Interviewer: The target is a HAD family hydrolase from a Thermoprotei archaeon, possibly just one domain of it. The site mixes greasy side chains and an exposed strand edge with lysines and arginines. How does a nanobody satisfy oil, backbone and charge together?

The target sequence is: MLFEYSRVYVFDIDGVLVDVRDKIRAVMEELGVYAKDPRDLDIKTRSKFWKLFLSEEYIIYDKPRQVGIDLLLDRIEKGHVAIVTGRPASLKRATLRELKDYGVPVSKISFFFRRREDFRKDYEVKFEIIKSLKNVLEVHDDSIEVLEYLARFLKNTKLYLHFDDSFTLFTNKSASLKEPRV

The starting nanobody is: QVQLQESGGGLVQAGGSLTLSCAVSGLTLSDLAMGWFRQAPGKEREFVAAIIVILGLTYYTDSVKGRFTISRDNAKNTVFLQMNSLKPEDTAVYYCAAGVGYSLGSATQEELYDYWGQGTQVTVSS

This is the structural model for those sequences.
Amino acid sequence: MLFEYSRVYVFDIDGVLVDVRDKIRAVMEELGVYAKDPRDLDIKTRSKFWKLFLSEEYIIYDKPRQVGIDLLLDRIEKGHVAIVTGRPASLKRATLRELKDYGVPVSKISFFFRRREDFRKDYEVKFEIIKSLKNVLEVHDDSIEVLEYLARFLKNTKLYLHFDDSFTLFTNKSASLKEPRV
Amino acid sequence: QVQLQESGGGLVQAGGSLTLSCAVSGLTLSDLAMGWFRQAPGKEREFVAAIIVILGLTYYTDSVKGRFTISRDNAKNTVFLQMNSLKPEDTAVYYCAAGVGYSLGSATQEELYDYWGQGTQVTVSS
Repeated sequence: MLFEYSRVYVFDIDGVLVDVRDKIRAVMEELGVYAKDPRDLDIKTRSKFWKLFLSEEYIIYDKPRQVGIDLLLDRIEKGHVAIVTGRPASLKRATLRELKDYGVPVSKISFFFRRREDFRKDYEVKFEIIKSLKNVLEVHDDSIEVLEYLARFLKNTKLYLHFDDSFTLFTNKSASLKEPRV
Repeated sequence: QVQLQESGGGLVQAGGSLTLSCAVSGLTLSDLAMGWFRQAPGKEREFVAAIIVILGLTYYTDSVKGRFTISRDNAKNTVFLQMNSLKPEDTAVYYCAAGVGYSLGSATQEELYDYWGQGTQVTVSS
């Protein structure tokens, strides 16, 4: 084994370390639409949503999500932290600056970004990276779709669903907490 | 403060071998993508080899595959480039680079790397 870490803790950024609720609202307002979930937008509008949401221009709407940051800081004392994000590599420098400003010790963390022009689903991109890591004990994500996908393959890893200012061990019951029906 | 210090360059005859070293200070090697790039006179700087250290995953440009080996010593916080079967076209200034934050498959791209060494000259004579 070329890798030395015996305990790896994986964290997403958006919805885990960063509160993106204001950014979602700002992008929806810019597009002149109302929806709780970008998945409810038609394909052309959804594409415009993600282009704006993932731009450096809209990072100004990000806020620290202290629940996730406190967990990350705790896990750094217990093993190695790897951040695995769906954010594109073009946001690398702005993201690292943002997280450093939030008190995340970026010099002690491995960061994996989505390749430029990688348009695969978030769960595909994240699984490719996570399966190449050894000894992953926990994965922290706010996406039920990602956690459901990972659960099919990661039997000895604790999966945590983050929502609002809280988190819980991922189960079928946990899935209903994140996506209330309207 | 982050510093990358290359060493091990010099003059060598074609068919010879050379080992380059890159000592890293200010960052933990195991959290980095580490790369070697080279620039021949009058040419653009080009990718040579890289490693995503936490994964042990290595990348090589086609012209050096089988001849060059990138490796690391985490205890010394140092990356190496073992260069065998050297050719005159390998003559260049070799740069060590370090990237915080990376993607699988993007370690070959210069813009990934945040810190650069000053370079070490490798000259391969015929």

Designer: Its CDR3 pairs with that strand edge, while CDR1 and CDR2 touch neighbouring surface. Structures and mutation effects here are all inferred from computer predictions, not measured. Numbering runs sequentially along each chain, without an antibody scheme.

Interviewer: The opening round is V100Y/S103W. Binder V100 rests on target L96 and hydrogen-bonds through its backbone to K92; binder S103 bonds to the target's F113 backbone and touches R115. Do these mutations affect binding at all?

Designer: Yes, they are predicted to weaken it greatly. No reliable bound arrangement emerges. Both add bulky rings beside the paired strand, so crowding is plausible, though neither can be blamed alone.

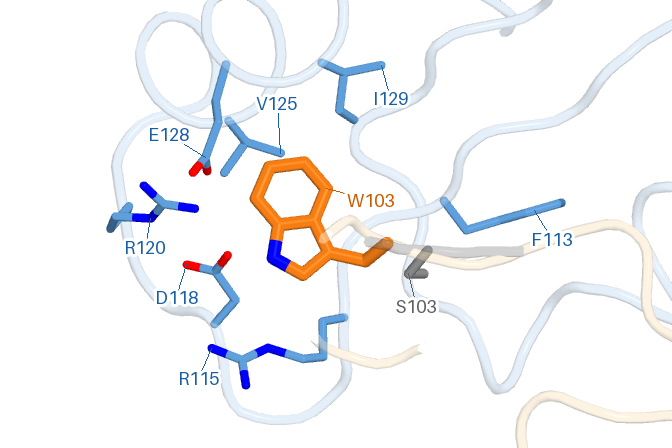
S103W near target F113 and R115, with the old side chain gray, the new one orange and target residues blue. These views use one predicted model apiece and draw its polar contacts as dashes; the text follows the consensus of the predictions, so the two can differ.

Interviewer: Suppose L55V/V100P/Y102F is introduced. Binder L55 covers target F112, S132 and L133, V100 meets K92 and L96, and Y102 pairs its backbone with F111 and F113 while leaning on F112. What happens?

Designer: Binding would probably weaken sharply, and the model cannot place the nanobody with confidence. Proline might distort the approach to the strand, and valine has less reach than leucine.

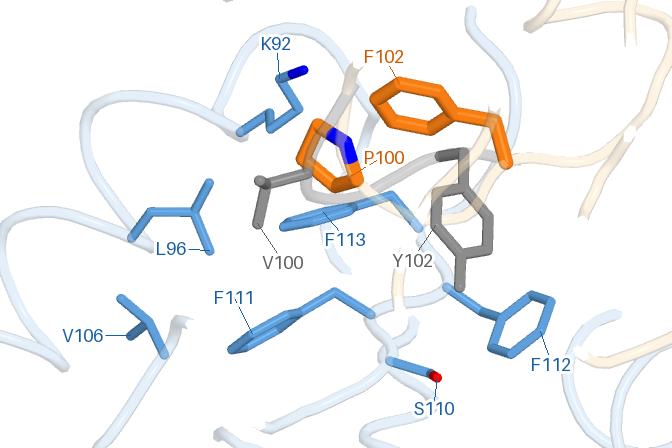
Y102F and V100P, laid onto the earlier design's pose, near target K92, L96 and F111 to F113.

Interviewer: Binder S30 hydrogen-bonds to target Y5, S103 to the F113 backbone, and L112, through its backbone, to K92. Is binding lower or higher after S30R/S103K/L112F?

Designer: Much lower in the prediction, with no dependable docking. Adding positive charge against a site rich in lysine and arginine may be the trouble, as may the added bulk.

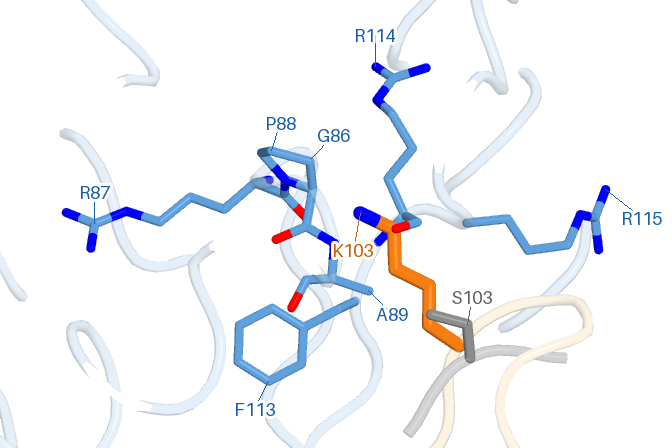
S103K, laid onto the earlier design's pose, near target F113, R114 and R115.

Interviewer: Which way does G99Y/G105P/Y113L shift affinity? Those binder residues only graze target K92, R115 and R93, respectively.

Designer: Steeply downward, by prediction, leaving the complex uncertain. Residues with little contact can still shape a loop, and replacing glycines may block conformations CDR3 needs.

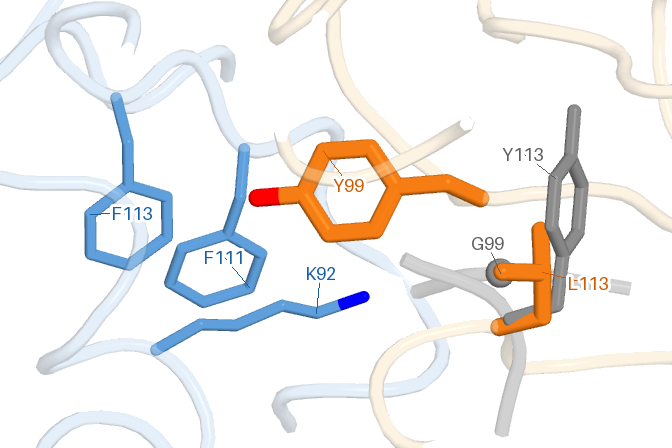
G99Y and Y113L near target K92, F111 and F113.

Interviewer: Does G56I/L112V change anything? Binder G56 has no lasting target contact, and L112 has that backbone bond to target K92.

Designer: Yes, modelled binding weakens, plainly but less drastically. There is no trustworthy pose to inspect. Both newcomers branch close to the backbone, which could strain their loops. The starting design remains the baseline.

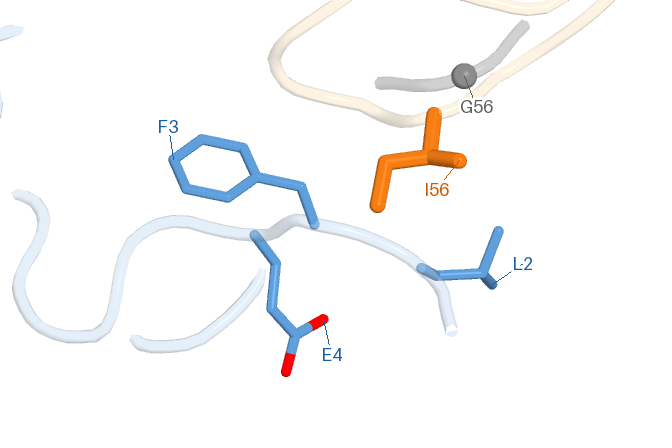
G56I near target L2, F3 and E4.

Interviewer: Suppose we make D31N. In CDR1, D31 hydrogen-bonds to target H80 and S110 and sits against I109. What follows?

Designer: Binding would likely improve, so this becomes the baseline. N31 keeps the target's S110 and I109, touches K108 and bonds to its backbone, while the H80 bond and binder S30's bond to Y5 disappear. A neutral amide may be easier to bury here than a carboxylate, and it can donate hydrogen bonds too.

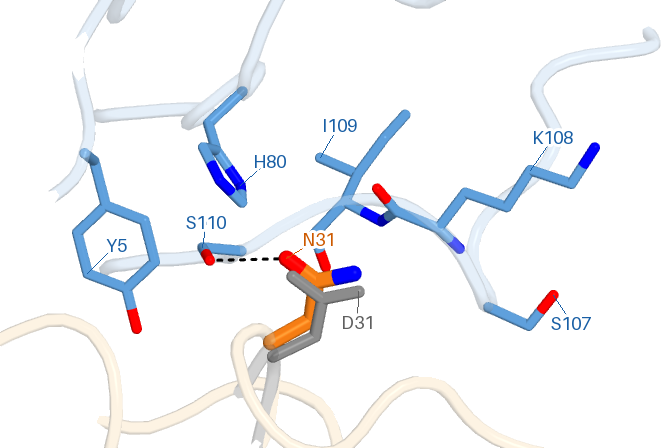
D31N near target H80, K108, I109 and S110.

Interviewer: Binder L112 engages target K92 only through its backbone. Is binding lower or higher after L112D?

Designer: Higher, the model says, and the mutation is kept. D112 preserves the backbone bond and adds a salt bridge to target R116, which probably explains the gain. Elsewhere, binder Y102 bonds to target S110, and framework residues R72 and N74 reach target M1 and E4, respectively.

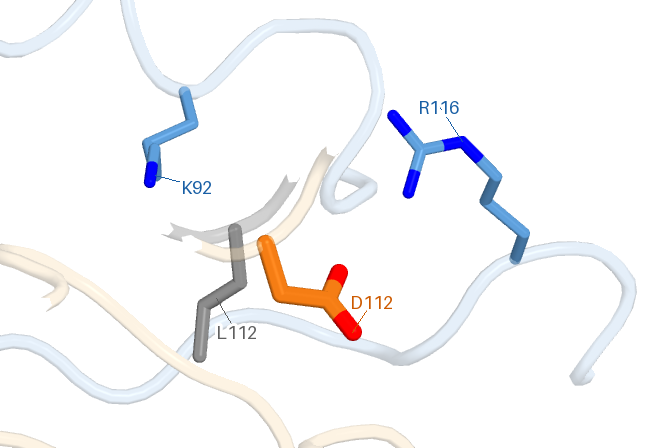
L112D near target K92 and R116.

Interviewer: Predict the direction for L57I/A107S. Neither binder residue touches the target consistently.

Designer: Upward; affinity likely rises, and both join the baseline. The new residues also stay clear of the target, though binder S106 now meets target R115. The contacts don't really explain this gain.

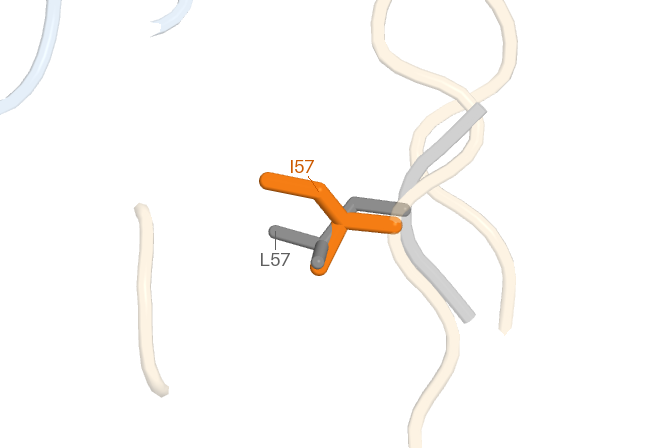
L57I, with no target residue close enough to be drawn.

Interviewer: Does N31I/I52F/V100E matter? Binder N31 now bonds to the target's S107 backbone and touches I109, I52 brushes F112, and V100 lies against L96 and F111, with its backbone bonded to K92.

Designer: Yes, predicted binding falls a long way, and no convincing complex forms. Glutamate at 100 would put charge against a greasy patch, a reasonable suspect, but the other mutations could contribute.

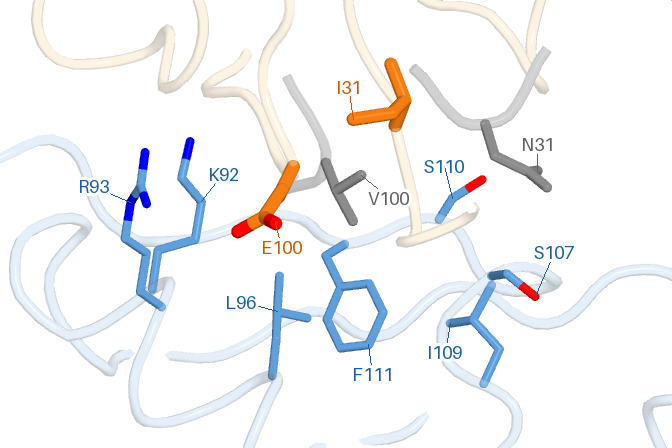
V100E and N31I near target K92, L96, I109 and F111.

Interviewer: Suppose the round is L104N/E111K. Binder L104 nestles against target E128 and I129, with a backbone bond to R115, and binder E111 forms a salt bridge with R116. What would binding do?

Designer: It would probably weaken greatly; the placement becomes unreliable. Asparagine gives up a hydrophobic contact, and lysine would turn attraction to target R116 into repulsion. Either might be costly.

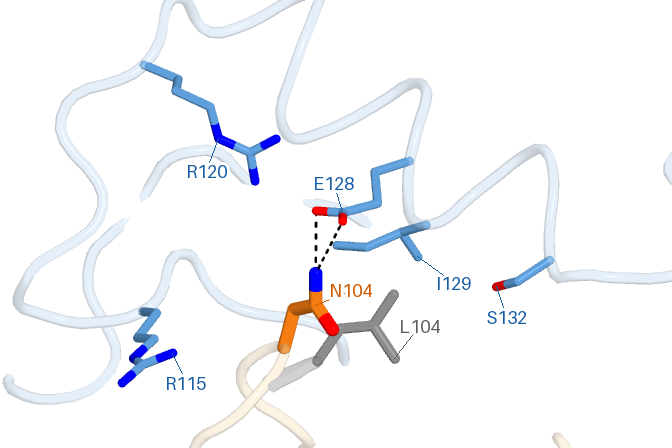
L104N near target R115, E128 and I129.

Interviewer: Is binding lower or higher with S103V alone? That binder serine still bonds to the target's F113 backbone and touches R115.

Designer: Far lower, as computed. V103 contacts target A89 and R115 but has no hydroxyl for the F113 bond, and binder Y102 loses its bond to target S110. I infer that a branched, nonpolar side chain fits poorly beside the paired strand.

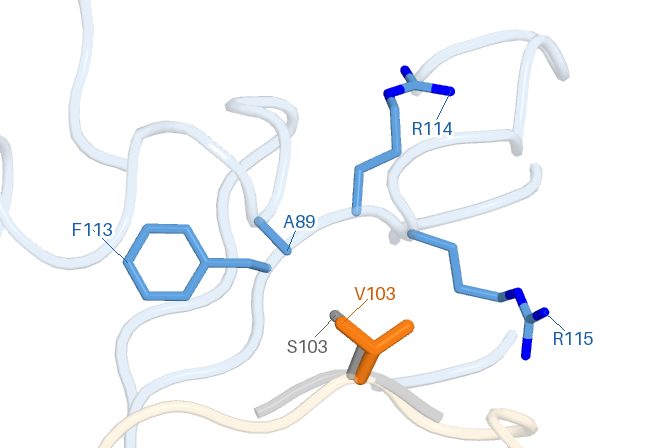
S103V near target A89, F113 and R115.

Interviewer: Which way does S103R/S106T move affinity? Both binder serines touch target R115, and S103 also has its F113 bond.

Designer: Sharply downward is the expectation, without a credible pose. Arginine brings bulk and like charge toward target R115. Threonine's share is unknown, but every larger residue tried at 103 so far appears in a much poorer design.

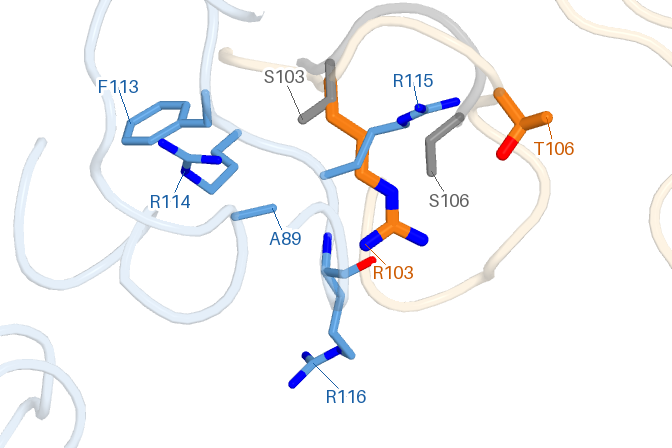
S103R and S106T near target F113, R115 and R116.

Interviewer: Does N31D/S107A/D112L do anything? Binder N31 contacts target S107 and I109, the binder's own S107 has no stable partner, and D112 engages target K92 and R116.

Designer: Yes, it greatly weakens predicted binding. This restores the starting sequence except for I57. D31 returns to target H80 and S110, L112 cannot bridge to R116, and binder S106 and E111 lose their packing against R115 and R116. That fits the earlier gains at 31 and 112, and suggests I57 cannot sustain the improvement alone.

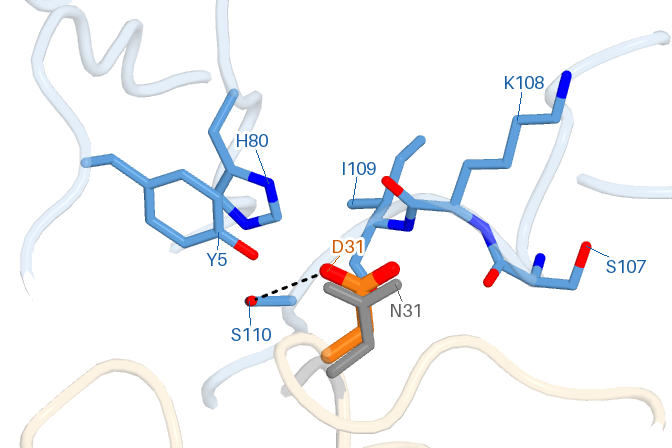
N31D near target H80, I109 and S110.

Interviewer: Suppose N31D/Y102Q/L104K goes in. Binder N31 sits by target S107 and I109; Y102 pairs with the strand, covers F112 and bonds to S110; L104 meets R115, E128 and I129. What then?

Designer: Binding would probably drop heavily, with no settled arrangement. Glutamine could still pair through its backbone but lacks a ring to cover target F112. Lysine brings charge next to I129 and R115, and aspartate at 31 has already looked less favorable.

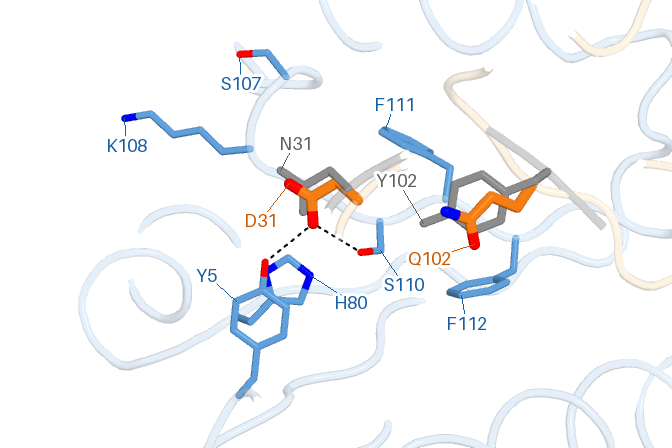
N31D and Y102Q near target H80, S110, F111 and F112.

Interviewer: Binder E111 lies against target R116 and forms a salt bridge with it. Lower or higher after E111Y?

Designer: Much lower, according to the model. Tyrosine still touches target R116, but the salt bridge goes, as does the one from binder D112. Contact alone apparently cannot replace the acid here.

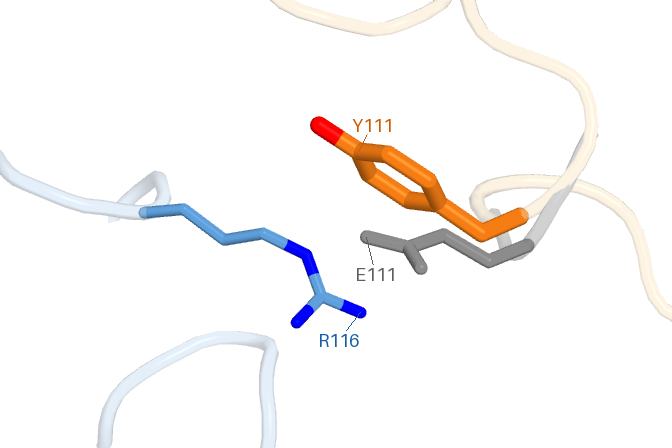
E111Y near target R116.

Interviewer: Predict the shift for N31V/G105A/S106P. Binder N31 bonds to the target's S107 backbone and touches I109, G105 skims R115, and S106 rests on R115.

Designer: Upward; affinity likely rises, giving a new baseline. V31 keeps target I109, A105 settles on R115, P106 loses steady contact, and binder L104 gains target F112. Hydrogen bonds from binder 31, Y102's bond to target S110 and S103's to F113 all go, along with E111's packing on R116. Better nonpolar packing or a stiffer CDR3 may compensate, but no single mutation can be credited.

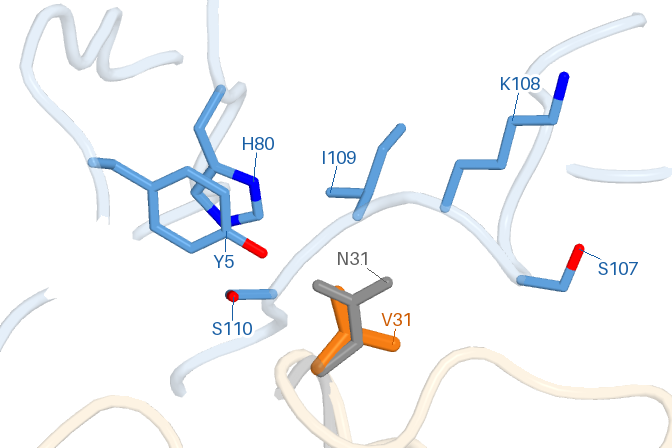
N31V near target S107, K108 and I109.

Interviewer: Does L27T affect binding? Binder L27, in CDR1, leans on target S107.

Designer: Yes, it is predicted to weaken it, so the baseline stays. T27 bonds to the target's S107 backbone, and binder V31 and V100 gain contact with K108 and F111, but binder E111 loses its backbone bond to R93. Leucine may support the loop better, though the contacts leave the reason unclear.

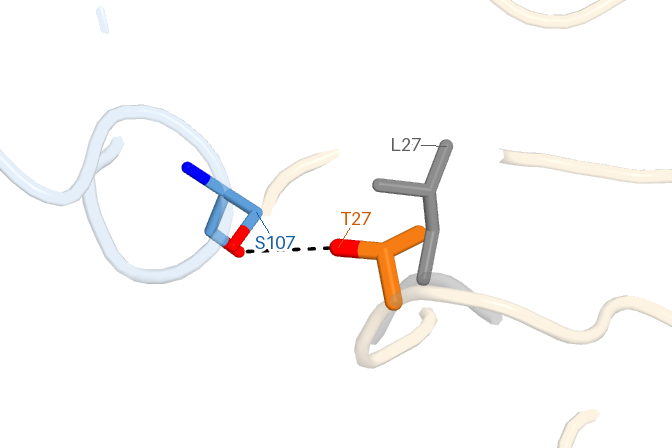
L27T near target S107.

Interviewer: Which design comes out best overall?

Designer: The one carrying D31V/L57I/G105A/S106P/A107S/L112D relative to the start. Its predicted binding is far better, and its interface is modelled with confidence.

Its sequence is: QVQLQESGGGLVQAGGSLTLSCAVSGLTLSVLAMGWFRQAPGKEREFVAAIIVILGITYYTDSVKGRFTISRDNAKNTVFLQMNSLKPEDTAVYYCAAGVGYSLAPSTQEEDYDYWGQGTQVTVSS

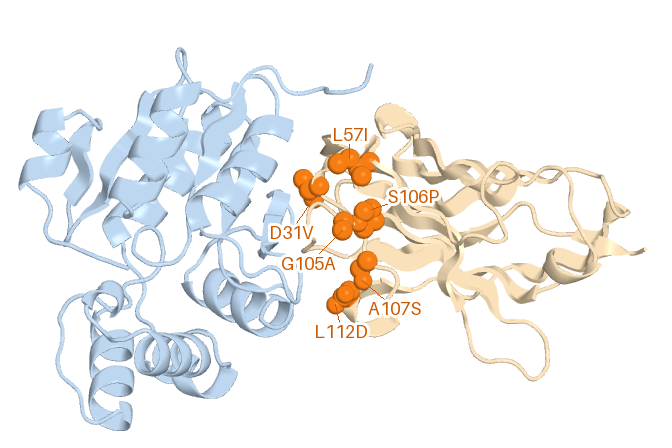
The whole final complex, with the target pale blue, the binder pale orange and side chains that differ from the start as orange spheres.

Interviewer: So what does this target want from a binder?

Designer: The predictions favor a CDR3 that pairs with the exposed strand, with binder Y102 bonded to the target's F111 and F113 backbone and its ring on F112. Hydrophobic residues surround it: V100 on target L96, L104 on F112 and I129, L55 on F112, and I54 on F3 and Y5. Those side chains are retained throughout, though none is tested alone.

Acids suit the basic rim, with binder D112 facing target R116, D114 facing K92 and R93, and glutamate retained at 111. Binder 31 does better neutral, as asparagine or, alongside other mutations, valine against target I109. Leucine is preferred to threonine at 27. Small serine is favored at 103, even though the best design lacks its hydrogen bond.

The predictions argue against enlarging 103 or removing the acids at 111 and 112. More tentatively, since the evidence comes from combined mutations, they also discourage adding positive charge to CDR3 or making its hydrophobic contacts polar.